Designing a minibinder against a Rieske domain

An aspartate on a helical stretch of the target offers a negative charge beside loops that carry phenylalanine, valine, proline and leucine. The target is a Rieske domain-containing protein from Hyphomicrobiales, and the binder is a 75-residue miniprotein that meets this site with two helices. All structures and changes in binding described here are computed, not measured.

Target sequence: MPNAPPINSSGAWAPVLSAADLATGEMTGVEVSKLRIAIYNVEGEFFATENVCTHAFAVLTDGLLEEGIVECPLHAGQFDVKTGCALGDPVTRGLRVFKTRVYDGKVEVFVPD

Starting binder sequence: NRAIRFLEYFENLKEHYRRFKRKVRIVRALAEAAGGRDEELNAELRRAERRLRKMEKIVKLNRPIAEEILRENFQ

This is the structural model for those sequences.
């Protein structure tokens, strides 16, 4: 296993919104430690990626979210929000993904050091 | 640099909105010319109008952000 997973990556869980404030099929942008992060609710599960398209500067949460696929508002680049994978031209590089959880009614994002 | 990137982004959003609004106007004219009898075209128009409303909301949301950046950086 050439890329062993990090053992308990150093970082912190950051509360970013009340889970009740983001309905299924919705997404919103938050800023944590100067990172622009997109939070998505896909059928009751929360996912998080960086909130800037990898093709050009565009805020992903200004675009469209459908069935776990976010579409950039400018050039229609698409990404899988669960994995960050770029799903075809014009986007080729995937999105950075972040771990999420719901704790005490809040969506939290794990921000590494 | 981040401020300038956002201003360019906002200009691009407005251009995309204006271009799409023009396309919706064309689709609406075609649906009207068919007398409302082309259900596939009517469905396309409904989808396009919904998307246009979403684009308008996004432009409205980002306008005050762009204005604040201009005020802070250019007076």
């Amino acid at each position: 296993m050439p890329n062993a997973p990090p053992i308990n990556s150093s970082g912190a869980w950051a509360p970013v919104l009340s889970a009740a404030d983001l309905a299924t099929g919705e997404m919103t942008g938050v800023e944590v430690s100067k990172l622009r992060i997109a939070i998505y609710n896909v059928e009751g599960e929360f996912f998080a990626t960086e909130n800037v398209c990898t093709h050009a500067f565009a805020v992903l949460t200004d675009g469209l979210l459908e069935e776990g696929i976010v579409e950039c508002p400018l050039h229609a680049g698409q990404f899988d929000v669960k994995t960050g994978c770029a799903l075809g031209d014009p986007v080729t590089r995937g999105l950075r993904v972040f771990k999420t959880r719901v704790y005490d009614g809040k969506v939290e994002v794990f921000v590494p050091d | 640099n981040r401020a300038i990137r956002f201003l360019e982004y906002f200009e691009n959003l407005k251009e995309h909105y204006r271009r799409f609004k023009r396309k919706v106007r064309i689709v609406r004219a075609l649906a009207e010319a068919a007398g409302g009898r082309d259900e596939e075209l009517n469905a396309e128009l409904r989808r396009a109008e919904r998307r246009l409303r979403k684009m308008e909301k996004i432009v409205k949301l980002n306008r005050p952000i762009a204005e604040e950046i201009l005020r802070e950086n250019f007076q």

Every edited residue belongs to the binder. Each variant is compared with its parent, the best design up to that point.

Binder N62, on the second helix, hydrogen-bonds to the target's D62, which happens to share its number. In the model, does N62->Y tighten or loosen the complex? It tightens the predicted complex, and this variant becomes the parent. Y62 keeps the hydrogen bond and also packs against target D62, so the ring probably adds contact surface without giving up a polar partner. Elsewhere, binder R47 and R50 gain salt bridges to target E66, and binder K54 gains a hydrogen bond to the backbone of target T61, while binder Y9 loses contact with target P73.

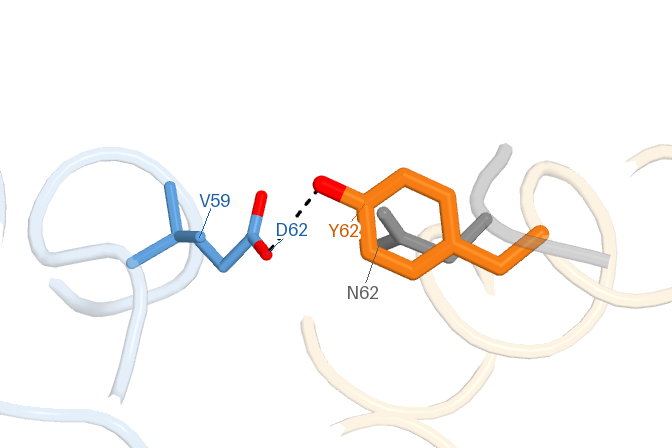
N62->Y near target V59 and D62, with the old side chain in gray, the new one in orange and target residues in blue. Throughout, dashed lines are the polar contacts of just the one model drawn; the text follows the consensus of the predictions, so the two can differ.

R5, on the first helix, rests against target F57, and I58, on the second, rests against target D62. What does R5->F/I58->L do to predicted binding? It impairs it severely, and the parent stays. The model cannot place this variant on the target with confidence, so there are no new contacts to interpret, and neither edit can be singled out.

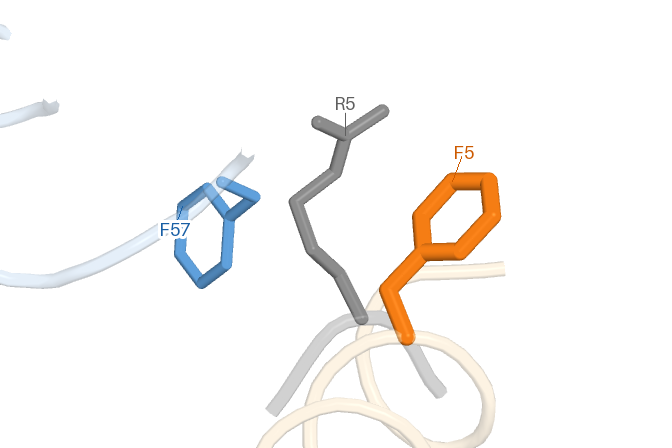
R5->F near target F57, with the variant superimposed on the parent's pose.

Y9, on the first helix, packs against target F57, A58, V59 and L74 and hydrogen-bonds to D62 and the V59 backbone. With R5 lying against target F57, is R5->M/Y9->P predicted to bind worse than the parent? Yes, far worse, and no reliable pose emerges. Proline lacks tyrosine's aromatic ring and hydroxyl and tends to disrupt helices, which makes it a likely culprit, although the methionine may contribute.

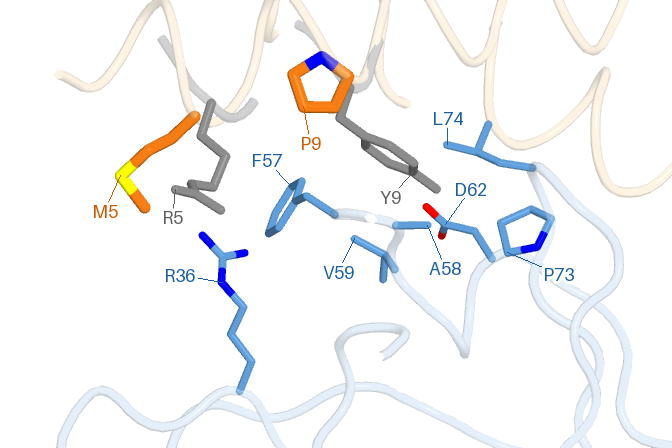
R5->M/Y9->P near target R36, F57, A58, V59, D62, P73 and L74, with the variant superimposed on the parent's pose.

R2, on the first helix, forms a salt bridge with target E31 and sits near the like charge of R36. K54, on the second, hydrogen-bonds to the backbone of target T61 and G63 and packs against D62. What would you anticipate from R2->Y/K54->Y? A large decline in predicted binding. Y2 lies against target R36 and F57 but gives up the salt bridge, while Y54 keeps the T61 and D62 contacts but loses G63. Binder Y9 also loses its bond to the target V59 backbone, and binder R47 its bridge to E66. The added packing apparently cannot pay for these lost polar contacts.

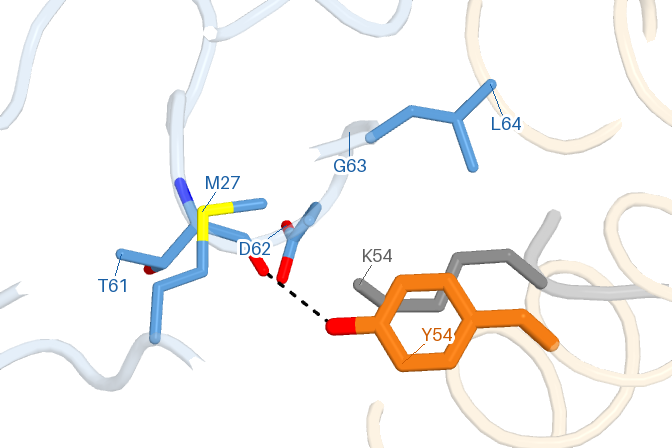
K54->Y near target M27, T61, D62, G63 and L64.

Y9 both packs against the target's loops and hydrogen-bonds to target V59 and D62. Does Y9->F tighten or loosen the modelled complex? It loosens it greatly, leaving no dependable pose. Phenylalanine keeps the ring and removes only the hydroxyl, which suggests that the hydroxyl's hydrogen bonds are central to holding the binder in place.

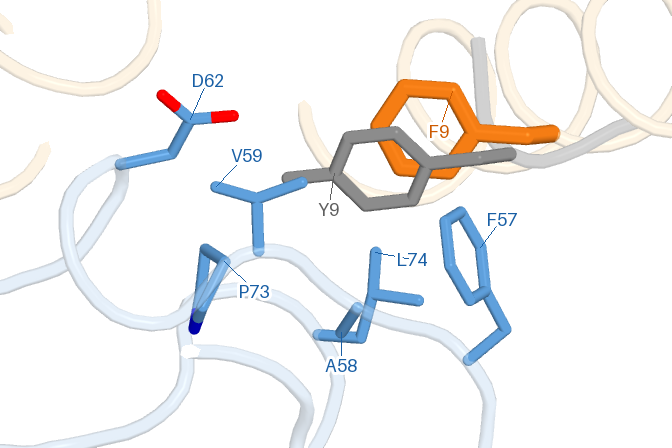
Y9->F near target F57, A58, V59, D62, P73 and L74, with the variant superimposed on the parent's pose.

R47, on the second helix, forms salt bridges with target E66 and E71. How does R47->N affect computed binding? It impairs it, and the parent is kept. N47 makes no lasting contact with the target. A short, neutral side chain presumably can neither reach nor complement the two glutamates.

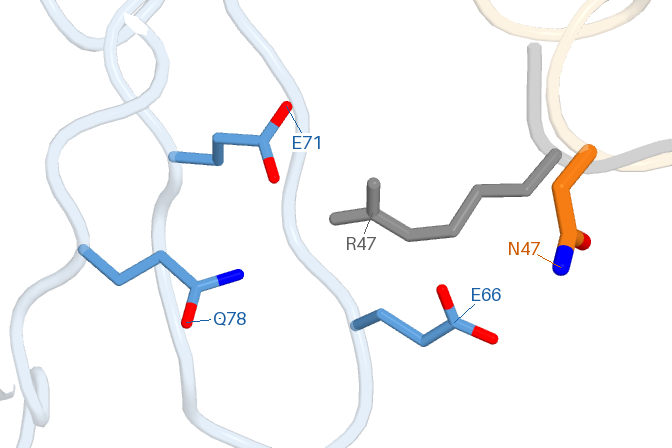
R47->N near target E66, E71 and Q78.

The Y9 ring lies among target F57, A58, V59 and L74, with one hydrogen bond going to the acidic D62. Is Y9->K expected to bind worse than the parent? Yes, much worse, and the model settles on no clear binding mode. Lysine could in principle pair with the aspartate, but a flexible, charged chain is probably a poor substitute for a rigid ring among these nonpolar neighbours.

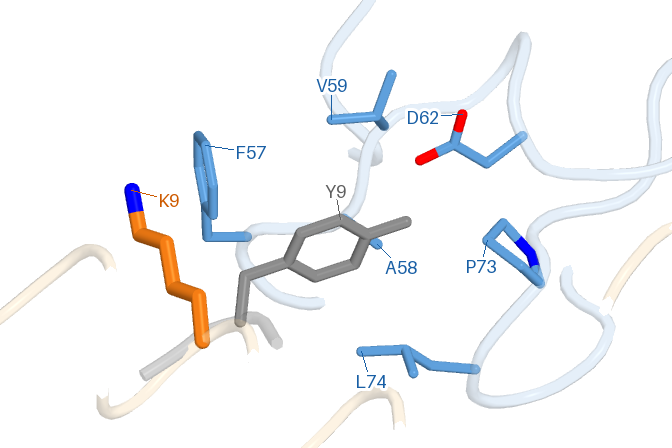
Y9->K near target F57, A58, V59, D62, P73 and L74, with the variant superimposed on the parent's pose.

R51, on the second helix, packs against target L64 and forms a salt bridge with E71. What outcome would you expect from R51->S? A steep decline in predicted binding. S51 still touches target L64 and binder H16 gains contact with target P73, but the salt bridge is gone. Losing both the charge and the bulk of arginine is the likely cost.

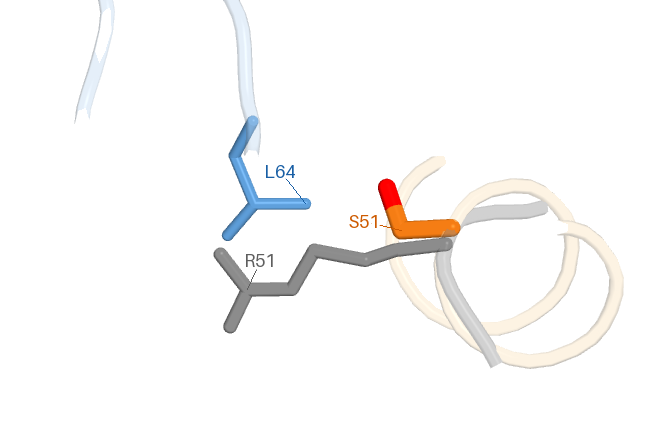
R51->S near target L64, with the parent superimposed on the variant's pose.

N12, on the first helix, leans on target L74. In the model, does N12->Q tighten or loosen the complex? Neither: predicted binding is about the same, and the parent stays. Q12 leans on the same leucine, so this contact seems able to accommodate an amide one carbon longer.

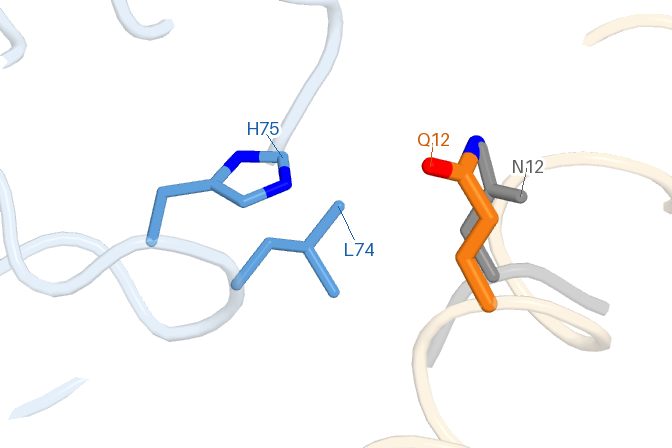
N12->Q near target L74 and H75.

R5 lies against target F57. What does R5->W do to modelled binding? It impairs it greatly. W5 touches more of the target, namely R36, F57 and V59, but binder Y9 loses its contact with F57. The large indole may compete with Y9 for that surface, so extra packing at one position can come at a neighbour's expense.

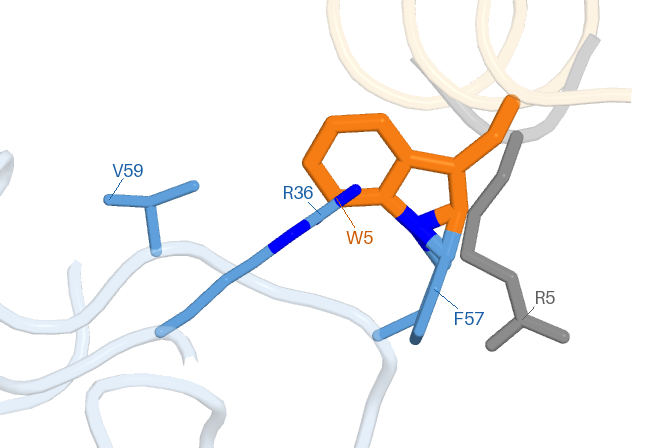
R5->W near target R36, F57 and V59.

R2 pairs with target E31 close to R36, while R51 pairs with target E71 and touches L64. Is R2->E/R51->Y predicted to bind worse than the parent? Yes, it is worse. E2 finds no stable partner, Y51 packs against target G63 and L64, and both salt bridges disappear, as does a hydrogen bond from binder H16 to the target L74 backbone. The decline is smaller than with serine at 51, perhaps because tyrosine preserves some bulk, but the paired edits leave that uncertain.

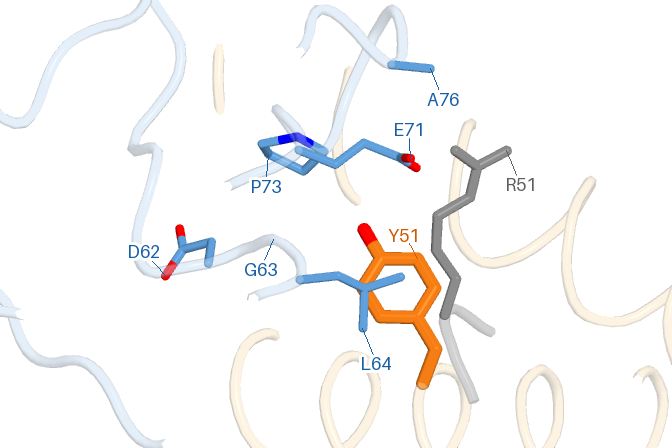
R51->Y near target D62, G63, L64, E71, P73 and A76.

Y9 hydrogen-bonds to target V59 and D62, and K54 to the backbone of target T61 and G63. What would you anticipate from Y9->F/K54->F? A large decline in computed binding, with no trustworthy pose. Neither new side chain can make those hydrogen bonds. Since Y9->F does comparable damage alone, this variant says little about position 54.

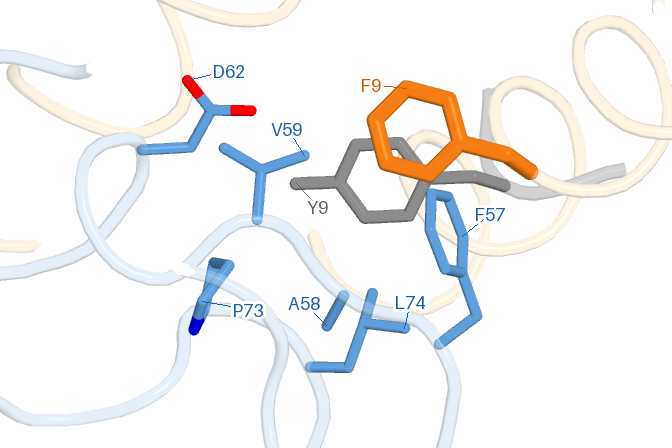
Y9->F near target F57, A58, V59, D62, P73 and L74, with the two-edit variant superimposed on the parent's pose.

Y9 presents a ring to target F57 and L74 and a polar tip to target D62. Does Y9->H tighten or loosen the predicted complex? It loosens it sharply, and the binder's placement becomes uncertain. Histidine is aromatic and can hydrogen-bond, but it is shorter and probably cannot reach the partners of the tyrosine hydroxyl.

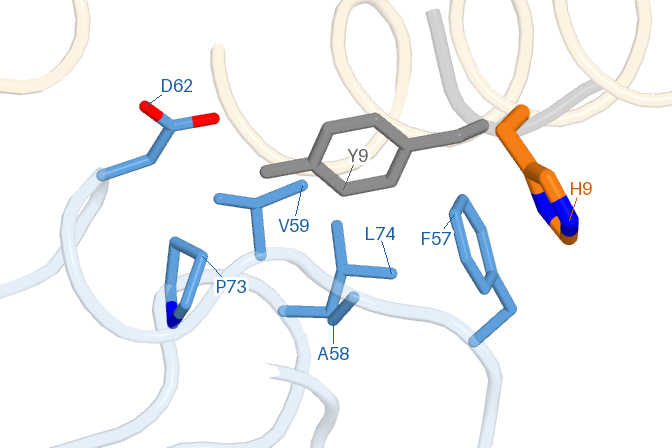
Y9->H near target F57, A58, V59, D62, P73 and L74, with the variant superimposed on the parent's pose.

Binder Y9 and Y62, one from each helix, both hydrogen-bond to target D62. What does Y9->L/Y62->H do to predicted binding? It impairs it heavily, and no convincing pose is found. Leucine offers packing but no hydrogen bond, in keeping with the other losses at position 9, though the histidine's share cannot be separated.

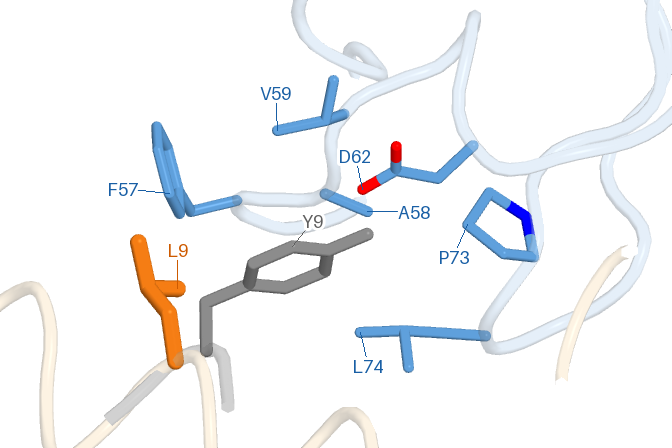
Y9->L near target F57, A58, V59, D62, P73 and L74, with the variant superimposed on the parent's pose.

R5 touches target F57, while K54 packs against target D62 and bonds to the T61 and G63 backbone. Is R5->E/K54->N predicted to bind worse than the parent? No, it is better, and it becomes the new parent. E5 keeps the F57 contact and adds a salt bridge to target R36. N54 hydrogen-bonds to the backbone of target D62 and G63 and packs against L64. Binder R2 gains packing against target R36, binder R51 trades its L64 contact for a bond to the L74 backbone, and binder R47 loses its bridge to E66. Better charge pairing and a compact backbone partner are both plausible reasons, and neither edit can claim the gain alone.

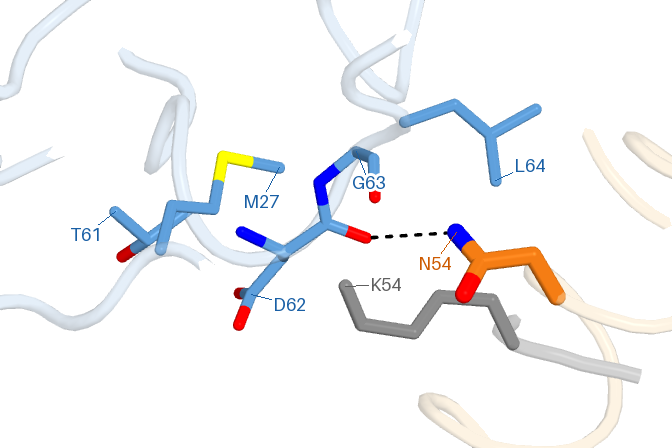
K54->N near target M27, T61, D62, G63 and L64.

H16, on the first helix, packs against target L74 and H75 and hydrogen-bonds to H75. What would you expect from H16->F? A large decline in modelled binding, so the parent stays. F16 lies against target G63 and P73 instead. Without ring nitrogens it cannot make the hydrogen bond, which may be what holds histidine against this loop.

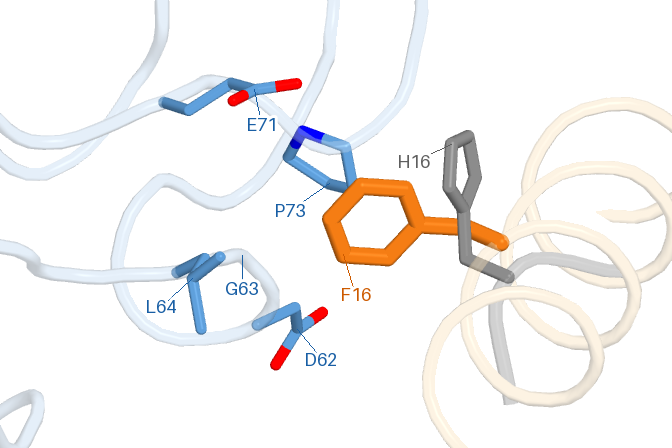
H16->F near target D62, G63, L64, E71 and P73, with the parent superimposed on the variant's pose.

E5 pairs with target R36 and rests on F57. In the model, does E5->P tighten or loosen the complex? It loosens it, and the edit is not kept. P5 only grazes target F57 and makes no salt bridge. This supports a role for the glutamate, although proline may also disturb the helix.

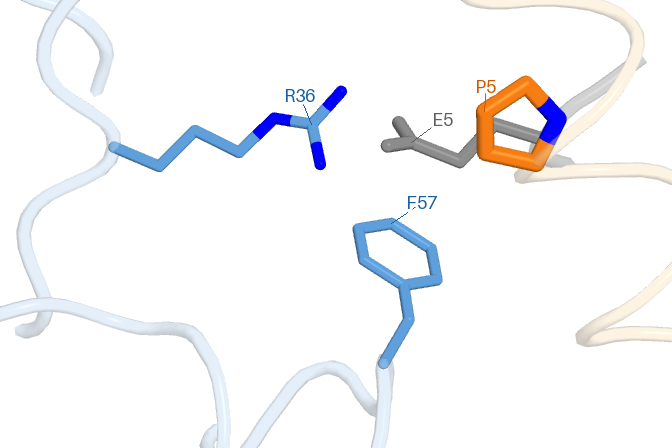
E5->P near target R36 and F57.

The best design overall carries R5->E/K54->N/N62->Y. It is predicted to bind far better than the starting design, and its interface is modelled with confidence.

Final binder sequence: NRAIEFLEYFENLKEHYRRFKRKVRIVRALAEAAGGRDEELNAELRRAERRLRNMEKIVKLYRPIAEEILRENFQ

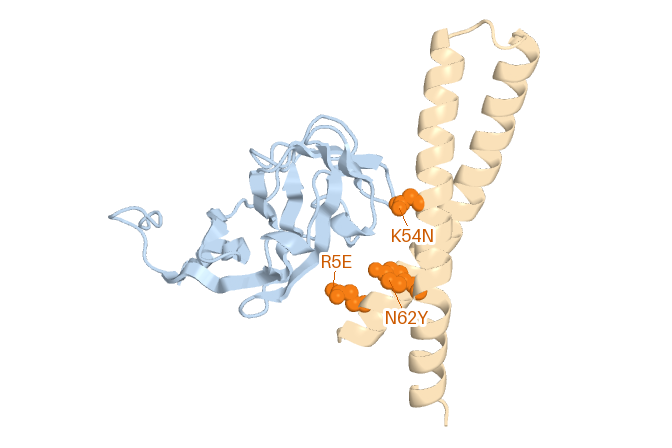
The final complex, with the target in pale blue, the binder in pale orange and the side chains that differ from the start as orange spheres.

Against this target, the predictions favor tyrosine at binder position 9 above all, with its ring among target F57, A58, V59 and L74 and its hydrogen bonds to D62 and the V59 backbone. Target D62 also takes a second tyrosine at binder position 62 and packing from binder I58. The target's L74 and H75 suit histidine at binder position 16, with L13 and either asparagine or glutamine at 12 also covering L74. Asparagine at 54 and glutamate at 5 are favored as a pair, the first meeting the target backbone and the second target R36.

Around that centre, the predictions favor binder arginines facing the target's glutamates: R2 with E31, R50 with E66 and R51 with E71. R47 helps in an earlier parent, though it is not among the final contacts. The changes to avoid are replacing Y9, shrinking R51 to serine, putting tryptophan or proline at 5, and trading a hydrogen bond or salt bridge for aromatic packing alone.